The target is a Rieske (2Fe-2S) protein from the Bacteroidota/Chlorobiota group.

Target sequence: MSVKIGDRIFENGKEFIAVEFTSNLSENKGTLIRLGEEIEKQVALFRHQGKLFCLSNICPHRHQPSIYRGYVENGCVTCPEHFWTYRLDTGENINQKQGIKKLKTYEVIEKDGVILIHIDYFEKPK

Starting minibinder: SKRKIKAIKEMMRELIKIQKLINENEDLDEKEMEKFAEEVKGKLREAMLEFLKRMGISPSALDEEIFKDMKVEDARMAMRLIFKILMELLEN

The two are predicted to dock like this:
């Protein structure tokens, strides 16, 4: 039984959404995933040193939808708009300037060649 | 090649350093900002020359006129363009 993009899968007591095939990710290159029409429902997937990461695509500095185009090195991604650098694992800004909020991160797993993400707010009733 | 990829990555690191310096100096008055702009230009010039050297390109390829009257915001815009070009080179 193959998992299809858009499927909702229960794993580890949480609901995940299948968003992309593992084979479509390149090392150190961001992949944009749109989860809805709202700008906040954009995430960037990265594979770095064999590990998967999922972060908001919206850079918190100027709310630019640009993280997926970021430069990845040393466990971090640098936004191309104003060069703010964030940790892939925590989203924390490493430039030490006060007032730069951390980049939101999302739990991501791989199962049977498919990437699954957990987004708490995706399932809330309107 | 591996040598050229290393040069590109080093240049990207230098651009990030210069951008961090600019971000840390946003609250300068006009006289201080003018002096700071000369520091930024110097750092950018040195980074570009080192990159050309590592790529095996003559330093004469750097048109010194690009630094004439360059303000900090001009340098920021130039670095953003250079960064984008370097990212595209790394992908190919």
């Amino acid at each position: 039984m193959s998992v299809k993009i858009g499927d909702r899968i229960f794993e580890n007591g949480k609901e995940f959404i299948a968003v992309e095939f593992t084979s479509n990710l390149s090392e150190n290159k961001g992949t944009l995933i749109r989860l809805g029409e709202e700008i906040e429902k954009q995430v960037a997937l990265f594979r770095h040193q064999g590990k998967l990461f999922c972060l908001s695509n919206i850079c918190p500095h100027r709310h630019q939808p640009s993280i997926y185009r970021g430069y990845v090195e040393n466990g971090c991604v640098t936004c191309p708009e104003h060069f703010w650098t964030y940790r892939l694992d925590t989203g924390e800004n490493i430039n030490q300037k006060q007032g730069i909020k951390k980049l939101k991160t999302y739990e991501v797993i791989e199962k049977d060649g498919v990437i699954l993400i957990h987004i708490d707010y995706f399932e809330k009733p309107k | 090649s591996k040598r050229k990829i290393k040069a590109i990555k080093e240049m990207m690191r230098e651009l990030i350093k210069i951008q961090k310096l600019i971000n840390e100096n946003e609250d300068l008055d006009e006289k201080e900002m003018e002096k700071f702009a000369e520091e930024v230009k110097g750092k950018l010039r040195e980074a570009m020359l080192e990159f050309l050297k590592r790529m095996g390109i003559s330093p004469s390829a750097l048109d010194e006129e690009i630094f004439k009257d360059m303000k900090v915001e001009d340098a920021r815009m130039a670095m953003r363009l250079i960064f984008k070009i370097l990212m595209e080179l790394l992908e190919n």

Every structure and outcome described here is computed, and none rests on a binding measurement.

The first variant carries N23S, in binder helix 1, and performs about as well in silico as the starting design, which remains the reference. Asn23 packs against target Trp84, whereas the shorter serine only grazes target Asn95 and Gln98. Binder Glu26 loses its salt bridge to target Lys97, but binder Gln19 gains a hydrogen bond to the backbone of target His82, which may compensate.

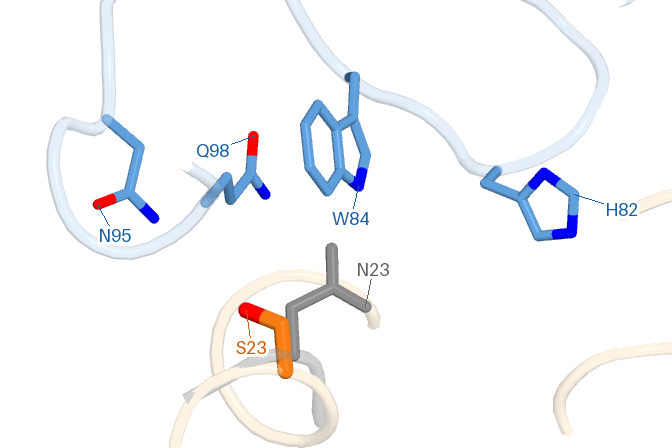
N23S is shown with the old side chain in gray, the new one in orange, and target His82, Trp84, Asn95 and Gln98 in blue. Here and below, any dashes link polar atoms that lie close in one sampled model; the text follows the consensus of the predictions, so the two can differ.

E91N, at the end of helix 3, gives a better predicted binder and becomes the reference. The glutamate hardly reaches Lys29 in a target loop, while the asparagine packs against it. Close fit may matter more here than charge, since the acidic side chain forms no salt bridge.

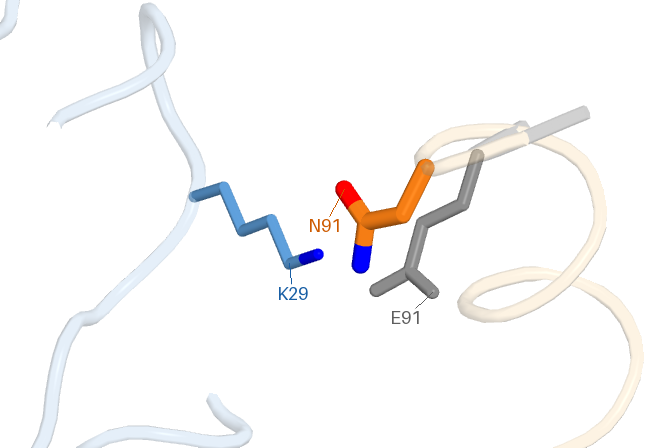
E91N is shown beside target Lys29.

With K9I in helix 1, the design is less likely to bind, by the model, and the mutation is dropped. Lys9 lies against target Tyr71, but isoleucine makes only marginal contact, and binder Met87 loses target Gly70. New hydrogen bonds from binder Asn23 and Arg80 to the target backbone evidently do not make up the difference.

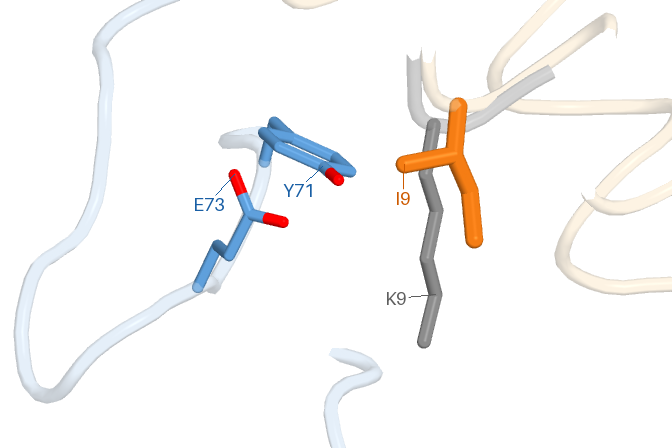
K9I is shown with target Tyr71 and Glu73.

F83Y, in helix 3, underperforms the reference in silico and is discarded. The tyrosine keeps the phenylalanine's packing on target Tyr71, Pro80 and Phe83 and adds hydrogen bonds to the backbone of target Arg69 and Tyr71. However, binder Met87 again loses target Gly70. The new bonds may not repay the cost of fitting a hydroxyl into this largely nonpolar site.

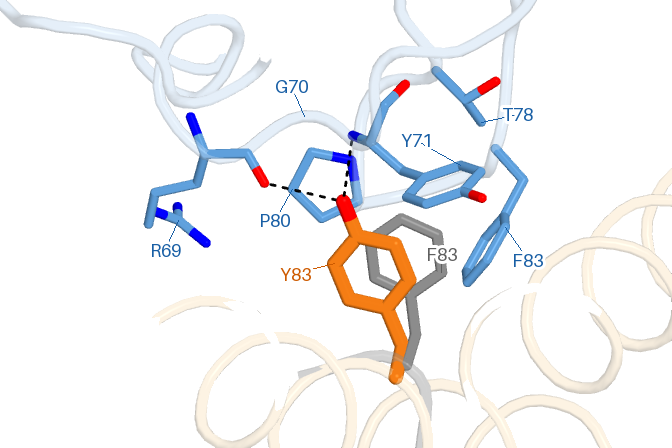
F83Y is shown among target Arg69, Gly70, Tyr71, Thr78, Pro80 and Phe83.

One helical turn away, M87L yields a poorer predicted binder, so methionine stays. Both side chains pack on target Gly70 and Tyr71, and binder Phe83 even gains contact with target Thr78. The contacts do not explain the decline, although flexible methionine may follow this surface better than branched leucine.

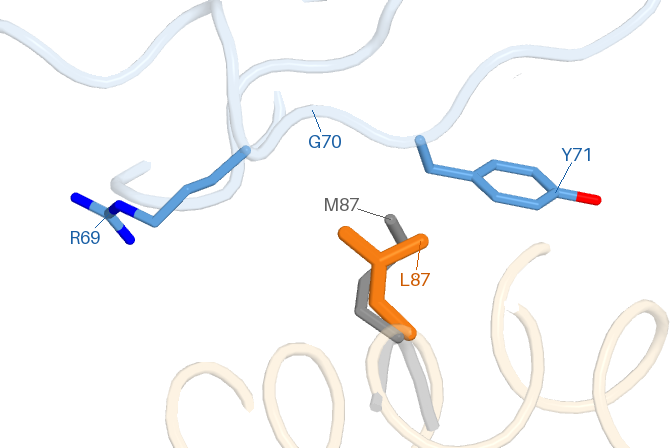
M87L is shown with target Arg69, Gly70 and Tyr71.

The helix 1 mutation Q19G outperforms the reference in silico by a wide margin and is carried forward. Gln19 packs on target His82 and Phe83, which glycine scarcely contacts. The gains appear in binder helix 3: Arg76 packs on target His82, Arg80 hydrogen-bonds to the backbone of target Glu81, and Phe83 reaches target Gly70. Removing the side chain probably lets the binder settle more closely around this loop.

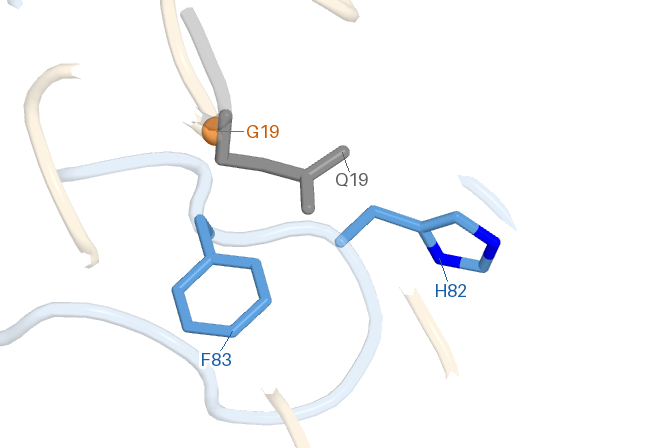
Q19G is shown beside target His82 and Phe83.

R54K, in helix 2, leaves predicted binding essentially unchanged and is not adopted. Neither side chain makes a lasting contact with the target, and the exchange preserves the positive charge.

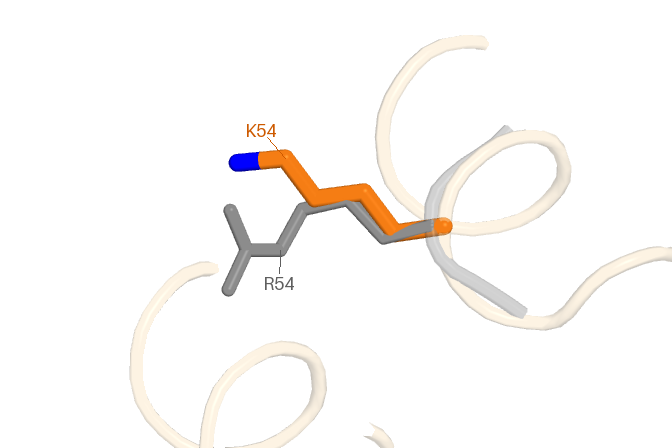
R54K is shown with no target residue near enough to draw.

K9L makes the design much less likely to bind, by the model, and Lys9 is retained. In the current reference the lysine only brushes target Tyr71 and Glu73. Leucine packs on that tyrosine, but binder Arg80 loses its hydrogen bond to the target backbone and binder Met87 loses target Gly70. Both leucine and isoleucine remove a positive charge near target Glu73, which may explain their shared decline.

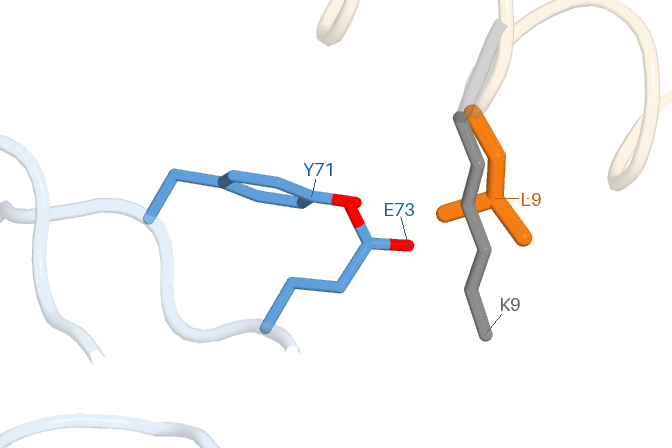
K9L is shown with target Tyr71 and Glu73.

F83P produces a far poorer predicted binder and is set aside. The reference phenylalanine rests on target Gly70, Tyr71, Pro80 and Phe83, whereas the proline variant has no reliably modelled binding position. Proline removes the aromatic ring and probably also distorts helix 3.

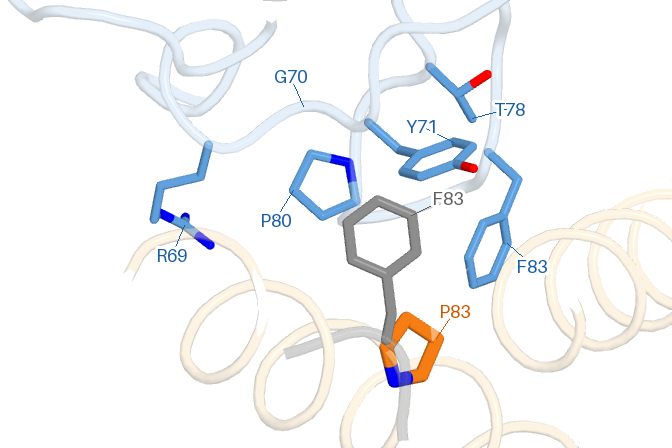
F83P is shown with target Arg69, Gly70, Tyr71, Thr78, Pro80 and Phe83.

In helix 1, I16N underperforms severely in silico, so the reference stands. Ile16 packs against Tyr71 and Thr78 on the target's strands, and with asparagine the complex cannot be modelled with confidence. A polar amide is likely a poor substitute for hydrophobic packing here.

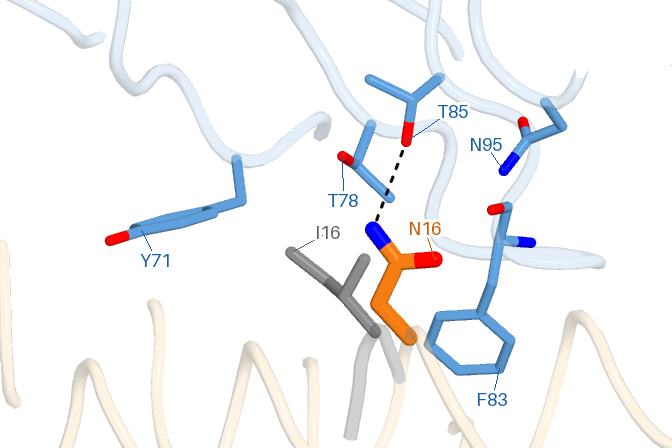
I16N is shown with target Tyr71, Thr78, Phe83, Thr85 and Asn95.

Combining E24K in helix 1 with R80L in helix 3 gives a much poorer predicted binder, and neither is kept. Binder position 24 has no persistent target contact before or after. Arg80 forms a salt bridge with target Glu81 and hydrogen-bonds to its backbone and to target His82, while leucine merely packs on target Pro80. Binder Met87 also loses target Gly70. The missing polar network is the likelier cause, though the mutations are not tested separately.

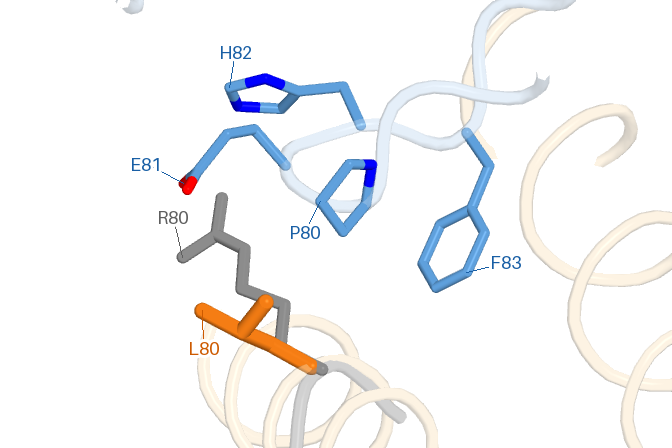
R80L is shown with target Pro80, Glu81, His82 and Phe83.

The N23H variant is about as likely to bind as the reference, by the model, and Asn23 stays. Histidine reproduces the asparagine's hydrogen bond to the backbone of target His82 and its packing on target Trp84, although binder Arg80 loses its bond to the backbone of target Glu81. Taken with the serine result, this suggests that position 23 tolerates varied polar side chains.

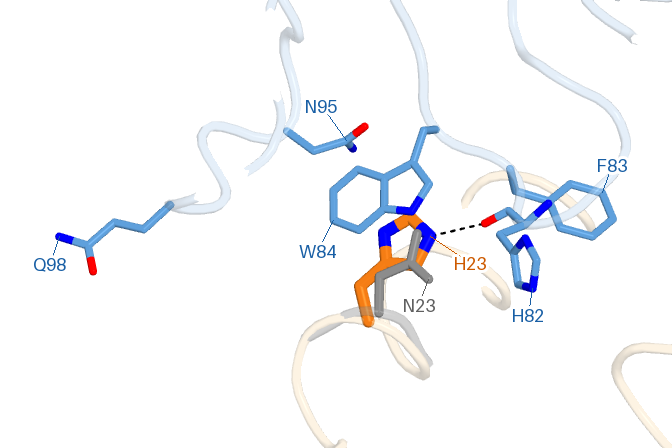
N23H is shown with target His82, Phe83, Trp84, Asn95 and Gln98.

L15D in helix 1 together with F83K greatly underperforms in silico, and the pair is rejected. In the reference, Leu15 lightly touches target Phe83, and binder Phe83 fills the adjoining nonpolar site. The variant has no dependable docked structure. Burying charges against this surface is probably costly, but the effect cannot be assigned to either mutation alone.

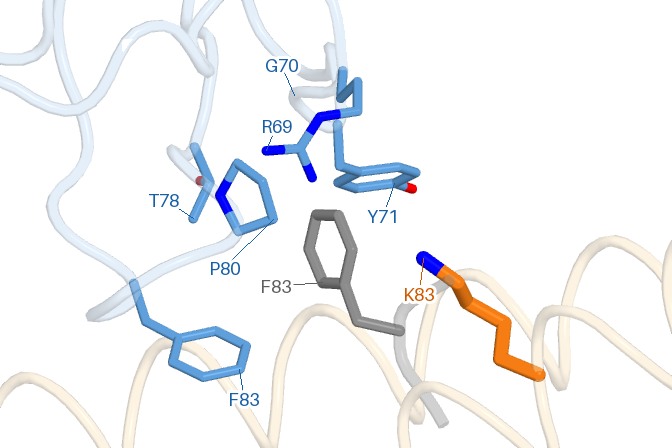
F83K is shown, with the variant superimposed on the earlier design's pose, near target Arg69, Gly70, Tyr71, Thr78, Pro80 and Phe83.

Pairing I16V with F83L leaves the design far less likely to bind, by the model, and the reference is unchanged. Valine preserves the isoleucine's contacts with target Tyr71 and Thr78. Leucine keeps target Pro80 and Phe83 but gives up Gly70 and Tyr71. Binder Lys20 and Arg76 find new packing, while binder Asn23 loses target Trp84 and binder Leu90 loses target Tyr71. The two smaller side chains seem to shift the interface, though this variant cannot separate their effects.

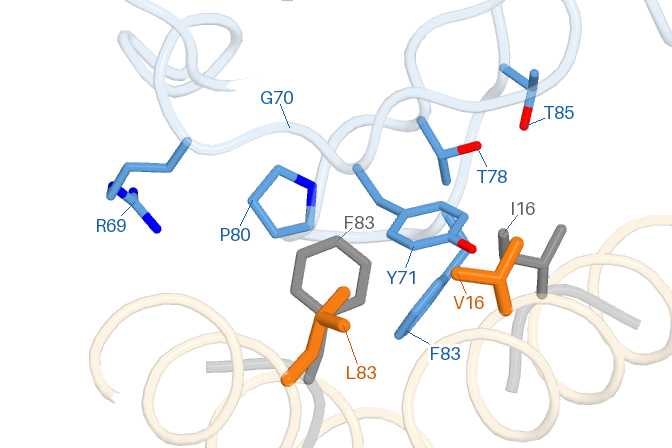
F83L and I16V are shown with target Arg69, Gly70, Tyr71, Thr78, Pro80, Phe83 and Thr85.

L15I and K20R, both in helix 1, make a better predicted binder, which becomes the reference. Ile15 packs on target Phe83, which leucine only grazes. Arg20 lightly touches target Ile94 and Asn95, where lysine brushes only the latter. Improved hydrophobic packing is a plausible explanation, but neither mutation is isolated.

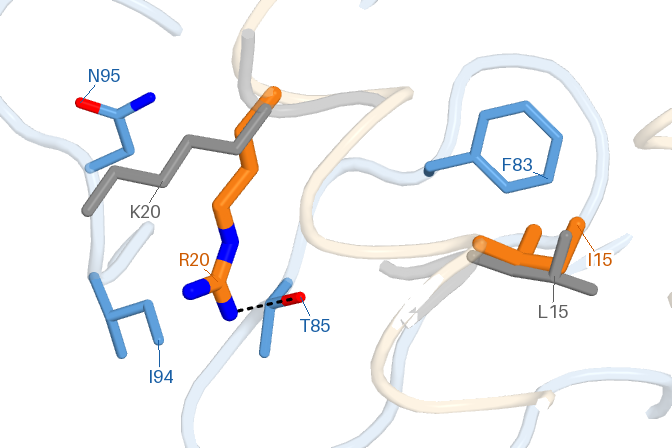
K20R and L15I are shown with target Phe83, Thr85, Ile94 and Asn95.

E26V, in the loop after helix 1, performs on a par with the reference in silico and is not retained. Glu26 no longer has the salt bridge it makes in the starting design, and valine likewise finds no stable partner on the target.

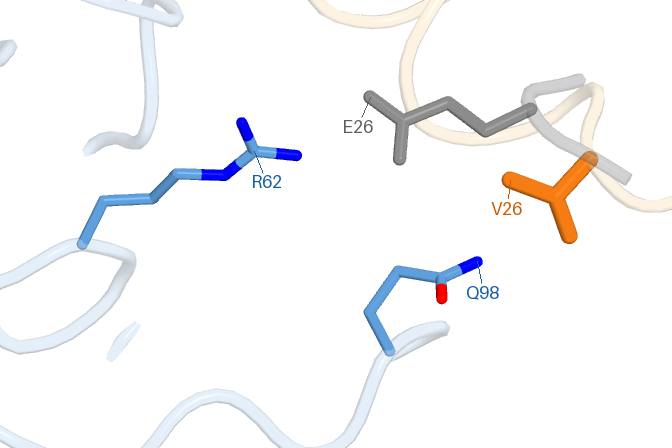
E26V is shown with target Arg62 and Gln98.

F83L on its own is a far poorer predicted binder, so phenylalanine remains. Leucine loses target Gly70 and only skims target Tyr71, Pro80 and Phe83. Binder Ile16 and Arg76 now pack on target Phe83, but binder Asn23 again loses target Trp84 and binder Leu90 loses target Tyr71. Leucine appears unable to fill the ring's space, which could also account for the result with I16V.

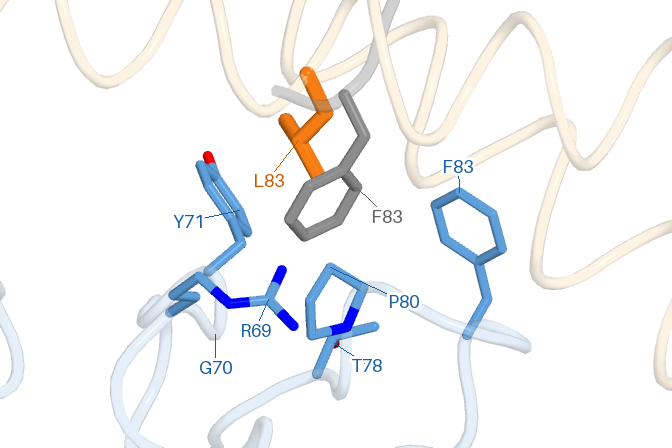
F83L is shown among target Arg69, Gly70, Tyr71, Thr78, Pro80 and Phe83.

The best design carries L15I, Q19G, K20R and E91N. It far outperforms the starting design in silico, and its interface is predicted with confidence.

Final sequence: SKRKIKAIKEMMREIIKIGRLINENEDLDEKEMEKFAEEVKGKLREAMLEFLKRMGISPSALDEEIFKDMKVEDARMAMRLIFKILMELLNN

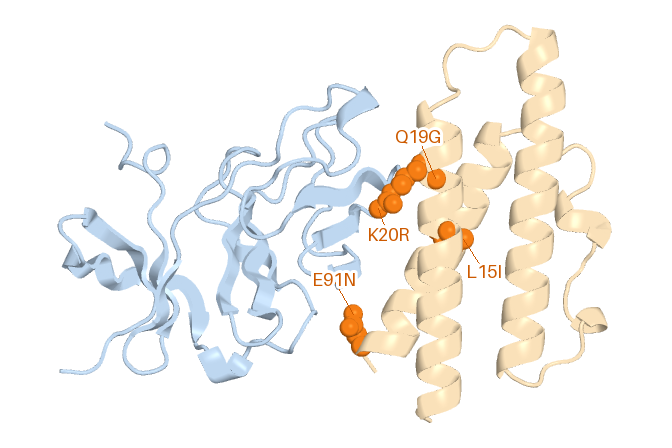
The final complex is shown with the target in pale blue, the binder in pale orange, and side chains that differ from the start as orange spheres.

The predictions favor a binder whose helices 1 and 3 cover the surface around target Tyr71 and Phe83 with closely fitting nonpolar side chains. Phenylalanine at binder position 83 is central, supported by binder Ile16 and Met87, with further packing from binder Met12, Ile15, Met79 and Leu90. Glycine at binder position 19 appears to leave room for the target's His82 loop.

Around this core, the modelled interface pairs positive charges with target acids: binder Arg80 with Glu81, and binder Arg13 with Glu73, with binder Lys9 nearby. Asparagine suits binder position 91, against target Lys29, while binder positions 23, 26 and 54 tolerate the substitutions tried. The predictions argue against polar or charged groups in the core, replacing the phenylalanine at binder position 83, leucine at position 87, and aliphatic side chains at position 9 or, probably, position 80. Extra hydrogen bonds or packing alone do not ensure a better predicted binder.